Nanobody mutants against a Microgenomates plasmid stabilization protein

Target, a plasmid stabilization protein from the Microgenomates group: MTYQIFYVESVLEDIQRLDNVTKKRLKKKIEIYIKNPLRYASKLISPSLGTYRWRIGNYRVVFDLKDKQVIILKIKHRREIYR

Starting nanobody, numbered sequentially rather than by an antibody scheme: QVQLVESGGGLVQAGGSLRLSCAVSGRTVNTLSMGWFRQAPGKEREFVAGIFRNVDFSYVADSAKGRFTISRDNAKNSVYLQMDSLKPEDTALYYCAAAEPRKRINLGSEASFDYWGQGTQVTVSS

Structure prediction before any mutation:
């Protein structure tokens, strides 16, 4: 395993609101993407939102990348990410 | 005082199943993130499975994916590791671990966990 994954506490609240099908889908994609995080990422223009984003269906996963650590900052529906 | 007591280990033939239990005292189990780690002789302790506090979201190590399942039973204040299709390389001392809430958590890292059980031995024969 090349990258470690960390979840900030507020993301647990994001996950709690998801149905089980969406949780399984997100988990599957995150497990694939973590093996090469930047291959699947878009870089965000505003650093205050986070550095990178994965797109998984209608959901966005915002993360920072530091020293082989992926830090998940938000998991939001695309319509909710700016709230 | 949070205490963790593992049980359910033993000797099983390859292809068999075991369910490990971790009884939690001193705290309600869903207030802690929980994990299972294992250590085979001569190896470093390694992550097996983990479940986040207060949310049904879990991870299983690649070596155990599709074979092991972690679950939480709030009524019995316990977590379980269901181990199916066991292989000789699963032979190890299995530890239950618990983590206090914190700003960020990595379930796959021993450093994330504040409380540890004494371990239960699982031995898988050929």
């Amino acid at each position: 395993m090349t990258y470690q994954i960390f979840y900030v506490e507020s993301v647990l609240e994001d996950i709690q609101r998801l149905d089980n099908v969406t949780k399984k889908r997100l988990k599957k994609k995150i497990e694939i993407y973590i093996k090469n995080p930047l291959r699947y990422a878009s870089k965000l223009i505003s650093p205050s939102l986070g550095t990178y984003r994965w797109r998984i269906g209608n959901y966005r996963v915002v993360f920072d990348l530091k020293d082989k650590q992926v830090i998940i900052l938000k998991i939001k529906h695309r319509r909710e990410i700016y709230r | 005082q949070v205490q963790l007591v593992e049980s359910g280990g033993g000797l099983v033939q390859a292809g068999g199943s075991l369910r490990l239990s971790c009884a939690v005292s001193g705290r309600t189990v869903n207030t802690l993130s929980m994990g299972w780690f294992r250590q085979a002789p001569g190896k470093e302790r390694e992550f097996v499975a983990g479940i986040f506090r207060n949310v049904d979201f879990s991870y299983v190590a690649d070596s155990a994916k599709g074979r092991f399942t972690i679950s939480r039973d709030n009524a019995k204040n316990s977590v379980y590791l269901q181990m199916d299709s066991l292989k000789p390389e699963d032979t190890a001392l299995y530890y239950c671990a618990a983590a206090e809430p914190r700003k960020r958590i990595n379930l796959g890292s021993e450093a994330s966990f504040d409380y540890w059980g004494q371990g239960t031995q699982v031995t898988v024969s050929s």

All structures and effects described here were computed from models of the binding interface, not measured.

1. The starting nanobody served as the template for the CDR3 swaps K103R and I105Q. K103 and I105 had formed backbone-to-backbone hydrogen bonds with target E9 and Y7, respectively. The mutant was inferior by the score and was dropped. Both bonds survived and binder D62 gained a salt bridge to target K35, but binder Y59 and R104 lost their packing on target Y7 and V8. A polar glutamine may have supported the neighboring packing less well than isoleucine, although the swaps were not separated.

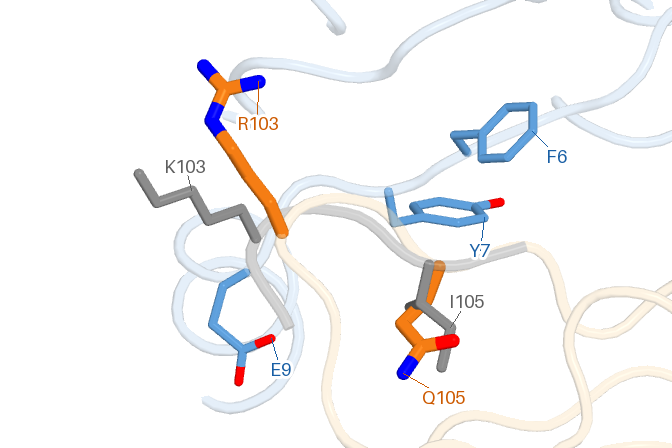
K103R and I105Q near target F6, Y7 and E9, with old side chains gray, new ones orange and target residues blue. These views use one predicted model apiece and draw its polar contacts as dashes; a bond that most other predictions lack is treated as absent in the text.

2. D56N in CDR2 was paired with N106Y in CDR3. D56 had only grazed target K23, while N106 lay against target I5 and F6. The calculation rated the mutant about level with the template, which was retained. The nanobody shifted, with Y106 packing on target F6, V8 and I71 and hydrogen-bonding to Q69, while N56 made no lasting contact. Binder F52 left target Y7 and binder V55 left target I15 and Q16, so losses in CDR2 probably offset the new contacts.

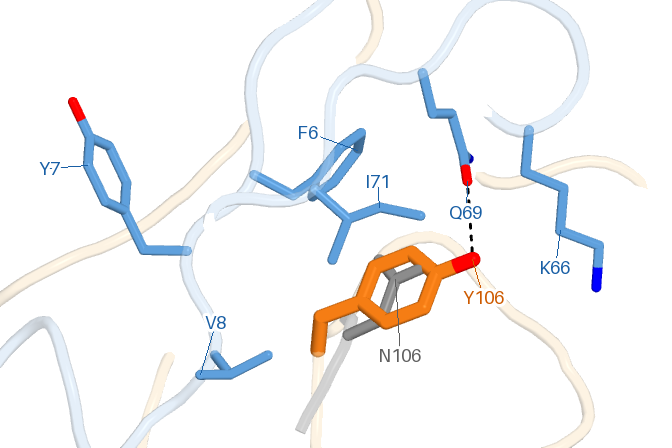
N106Y near target F6, V8, Q69 and I71, with the old binder superposed on the new pose.

3. R102E and K103V altered adjacent CDR3 residues, the first brushing target E9 and the second bonded to its backbone. Together they were predicted to weaken binding greatly, and no reliable complex was obtained. Replacing two basic residues with an acid and a valine may have made the loop too negative beside that glutamate.

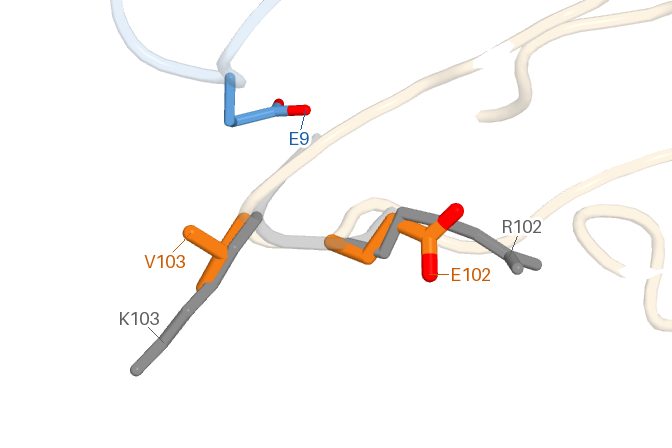
R102E and K103V beside target E9.

4. V55H and N106L changed a CDR2 valine that rested on target I15 and Q16 and the CDR3 asparagine next to target I5 and F6. The calculation strongly disfavored this mutant and could not place it with confidence. Histidine may have been too large and polar for the valine's site on the helix, but a contribution from leucine could not be excluded.

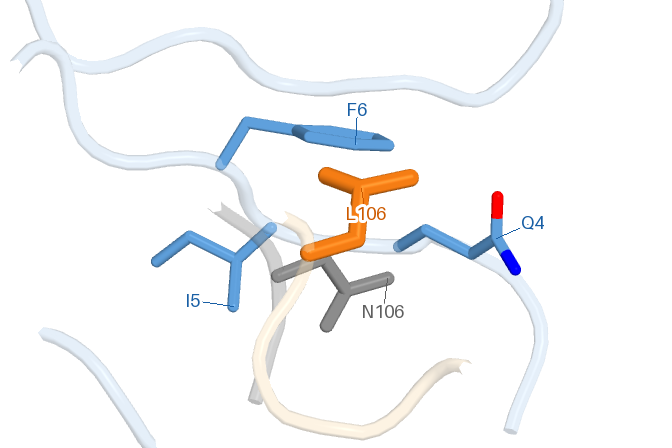
N106L near target Q4, I5 and F6, with the mutant superposed on the template's pose.

5. The single swap R104H replaced a CDR3 arginine that lay across target F6, V8 and I71. It was far inferior by the score, and its binding mode was uncertain. That hydrophobic patch probably suited an aliphatic chain, such as the stem of arginine, better than a rigid, polar ring.

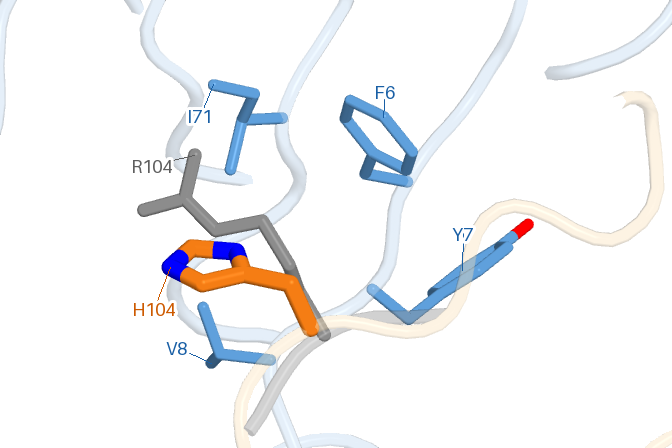
R104H near target F6, Y7, V8 and I71.

6. K103Q and S112T were made together in CDR3. K103 had supplied the backbone bond to target E9, and S112 had no stable target contact. The calculation favored the mutant, which became the template. Q103 kept the bond and T112 stayed off the interface, so their contacts did not explain the gain. A positive charge at 103 was evidently dispensable.

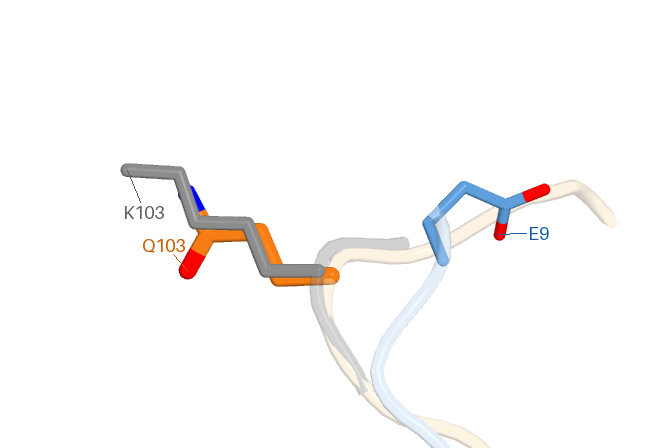
K103Q beside target E9.

7. F57N in CDR2 accompanied Q103T in CDR3. F57 had been packed against target Y7, I15, K23 and K27, and Q103 was bonded to the backbone of target E9. Predicted binding was severely impaired, with no dependable pose. A small amide probably could not cover the nonpolar surface beneath the phenyl ring, though the branched threonine may also have disturbed CDR3.

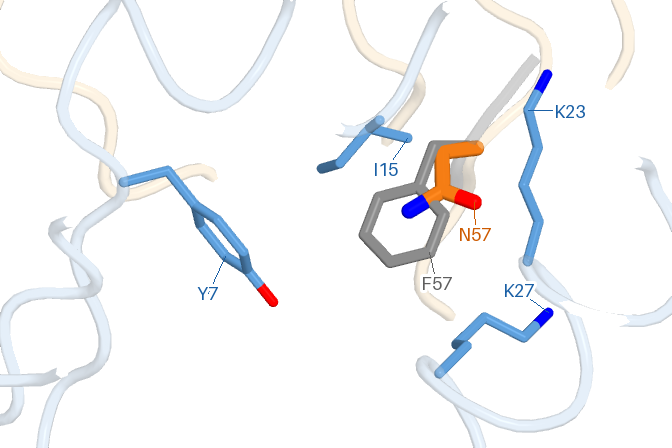
F57N near target Y7, I15, K23 and K27, with the mutant superposed on the template's pose.

8. The CDR2 swaps R53H and F57M replaced the arginine salt-bridged to target E9 and the ring packed on target Y7, I15, K23 and K27. By the score, this mutant fell far below the template, and its placement was unresolved. Histidine, being shorter and mostly neutral, was unlikely to sustain the salt bridge, and methionine lacked a broad, flat face. Either loss could have been responsible.

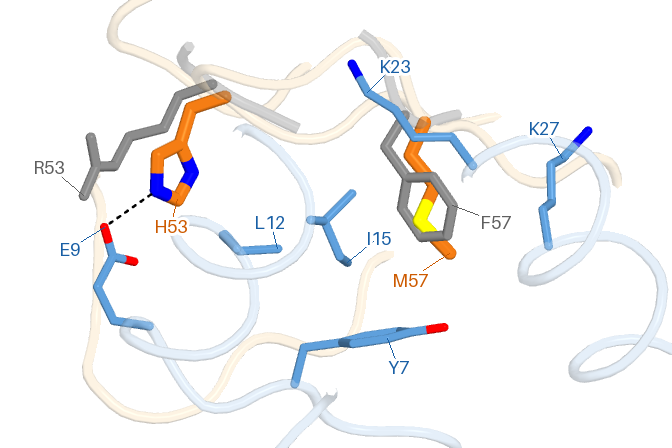
R53H and F57M near target Y7, E9, L12, I15 and K27.

9. F57I changed the same CDR2 ring, while I105T changed the CDR3 residue paired with the backbone of target Y7. The combination was heavily disfavored by the calculation and gave no trustworthy complex. Both swaps reduced nonpolar bulk, which suggested that size mattered as well as hydrophobicity at one or both sites.

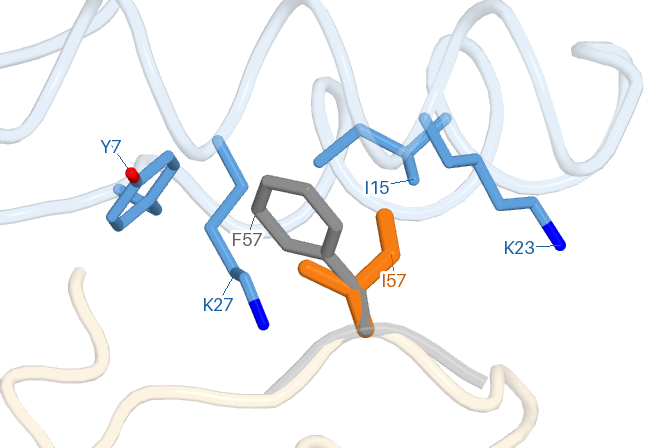
F57I near target Y7, I15, K23 and K27, with the mutant superposed on the template's pose.

10. F52K alone replaced a CDR2 phenylalanine that had packed on target Y7 and L12. It was predicted to weaken binding sharply, and no convincing pose emerged. Lysine probably lost the aromatic packing while bringing a charge into a nonpolar site.

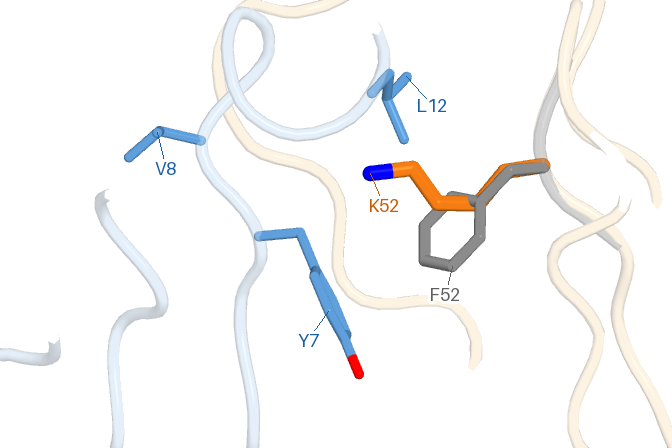
F52K near target Y7, V8 and L12, with the mutant superposed on the template's pose.

11. R53Y in CDR2 was combined with P101G in CDR3. R53 had formed the salt bridge to target E9, which P101 touched only lightly. The mutant was inferior by the score. Y53 hydrogen-bonded to target E9 and packed on E9 and L12, while G101 made no steady contact. Binder F57, Y59 and R104 lost packing on target K23, K27 and V8, respectively. A neutral hydrogen bond may have been a poor substitute for the ion pair, or glycine may have loosened the loop.

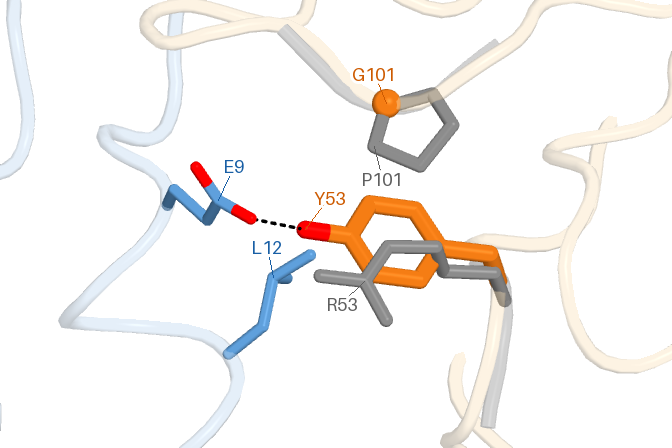
R53Y and P101G near target E9 and L12.

12. R104L and F113Y were introduced in CDR3, where R104 had covered target F6, V8 and I71 and F113 had no persistent target contact. The pair was predicted to strengthen binding, and the mutant became the template. L104 packed on target V8, Y113 remained off the interface, and binder N54 gained a backbone hydrogen bond to target Q16. Leucine was chemically suited to the hydrophobic patch, but neither swap could be credited individually.

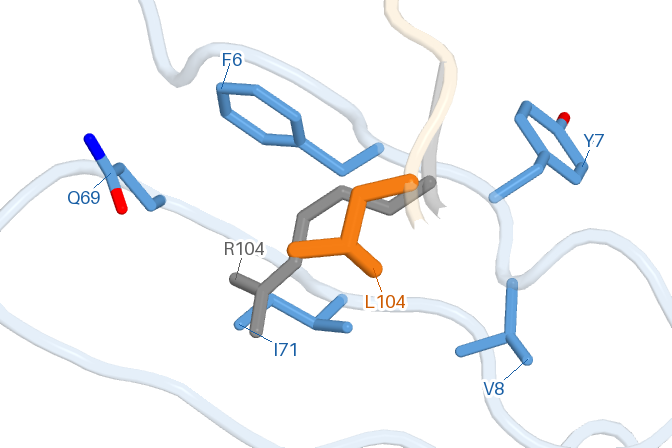
R104L near target F6, V8 and I71.

13. V55G removed the CDR2 side chain lying on target I15 and Q16, and Q103Y enlarged the CDR3 residue bonded to target E9. The calculation disfavored the mutant by a wide margin. G55 made only glancing contact with target Q16, whereas Y103 kept the backbone bond and packed on target V8. Binder R53 and D56 gained salt bridges to target E13 and K23. These additions apparently failed to compensate for the lost valine packing, although tyrosine may have carried its own cost.

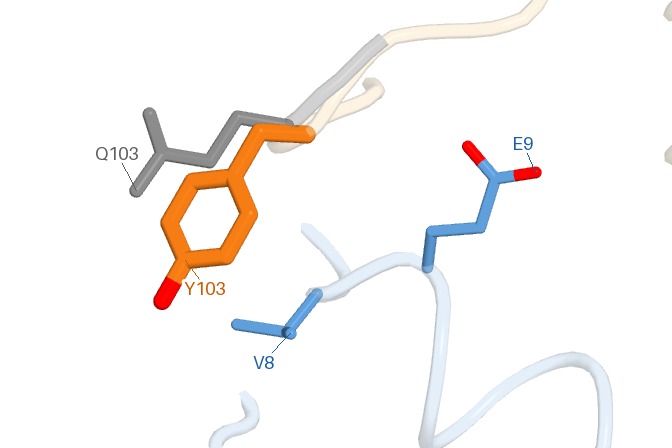
Q103Y beside target V8 and E9.

14. I105N alone changed the CDR3 isoleucine whose backbone paired with target Y7. It was predicted to impair binding markedly. N105 kept that pairing and added hydrogen bonds to the target's Y7 backbone and E9, while binder N54 lost its bond to target Q16. The new bonds may not have repaid the cost of stripping water from an amide. As glutamine and threonine had also appeared in inferior mutants, the position seemed to prefer a nonpolar side chain.

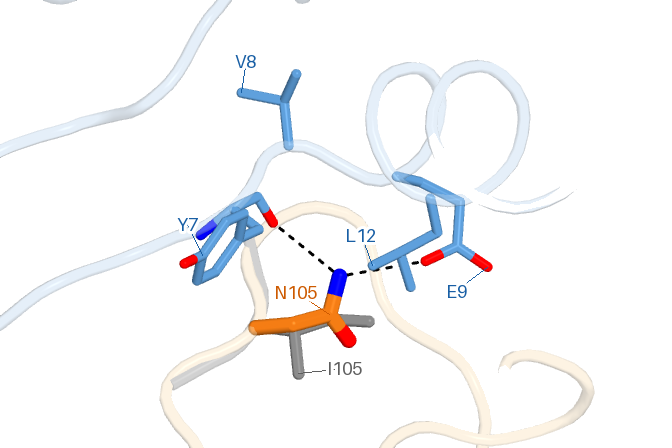
I105N near target Y7, V8, E9 and L12.

15. Y59F removed the hydroxyl from a CDR2 tyrosine that had hydrogen-bonded to target Y7 and packed on Y7 and E31. This mutant was superior by the score and was adopted as the template. F59 packed on target Y7, K27, I30 and E31, and binder R53 gained packing on target L12. Without the hydroxyl, the ring probably settled better against the helix, outweighing both the lost bond and a new like-charge approach between binder K65 and target K35.

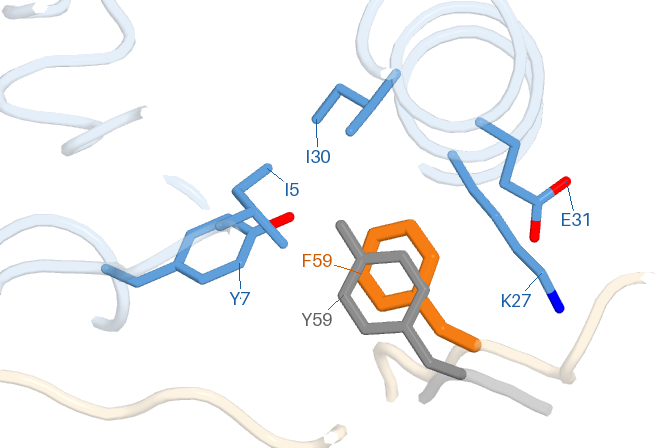
Y59F near target Y7, K27, I30 and E31.

16. D56S in CDR2 and R102P in CDR3 changed residues that just reached target K23 and E9, respectively. The mutant was strongly disfavored by the calculation. Both marginal contacts persisted and offered no explanation. Each swap did remove a charge opposite to that of its target neighbor, and proline may have strained the loop next to its backbone bonds.

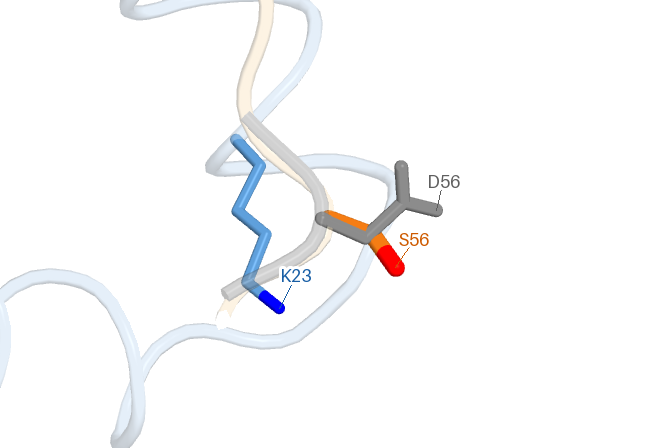
D56S beside target K23.

17. N54G replaced a CDR2 asparagine that by then only skimmed target Q16. Predicted binding was essentially unchanged, and the template was kept. G54 made similarly slight contact, and binder K65 no longer sat close to target K35. The asparagine side chain appeared to contribute little.

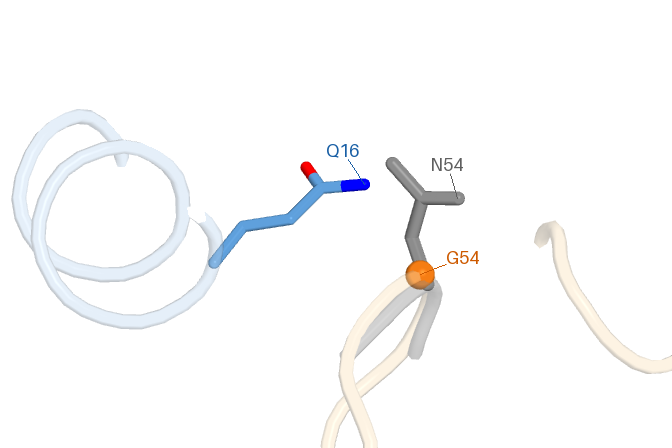
N54G beside target Q16.

18. L104R restored the original CDR3 arginine in place of a leucine then packed on target F6 and V8. The score did not distinguish the mutant from the template, which again stood. R104 packed on the same residues, suggesting that either aliphatic chain could serve and that leucine alone might not account for the gain in mutant 12.

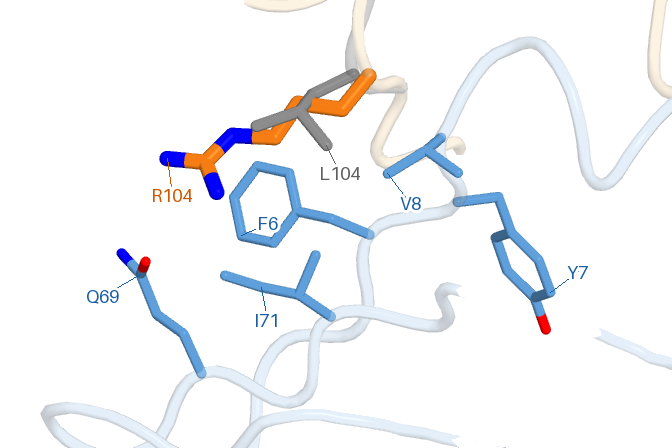
L104R near target F6, V8 and I71.

Mutant 15 was the best design overall, carrying Y59F, K103Q, R104L, S112T and F113Y. It was far superior to the starting nanobody by the score, and its interface was predicted with confidence.

Final sequence: QVQLVESGGGLVQAGGSLRLSCAVSGRTVNTLSMGWFRQAPGKEREFVAGIFRNVDFSFVADSAKGRFTISRDNAKNSVYLQMDSLKPEDTALYYCAAAEPRQLINLGSEATYDYWGQGTQVTVSS

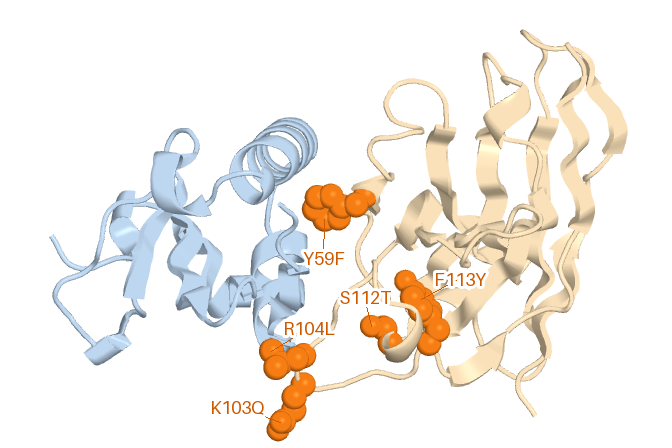
The final complex, with the target pale blue, the binder pale orange and side chains that differ from the start as orange spheres.

The predictions favored a binder that covered the target's helices with nonpolar CDR2 side chains: F52 on target Y7 and L12, V55 on I15 and Q16, F57 on I15, K23, L26 and K27, and F59 on Y7, K27, I30 and E31. Phenylalanine was preferred to tyrosine at 59, while the evidence for V55 and F57 came only from paired swaps. Polar support came from a backbone hydrogen bond between binder S58 and target K27, and from salt bridges joining binder R53 to target E9 and framework D62 to target K35.

In CDR3, the calculation favored keeping the backbones of 103 and 105 paired with target E9 and Y7, with glutamine serving at 103 and isoleucine at 105. Leucine or arginine at 104 covered target F6 and V8, and binder N106 lay on target I5 and F6. The predictions argued against lysine at 52, histidine at 104 and polar residues at 105, and less conclusively against shrinking 55 or 57 or replacing R53 or R102. Added hydrogen bonds and salt bridges generally did not make up for lost nonpolar side chains.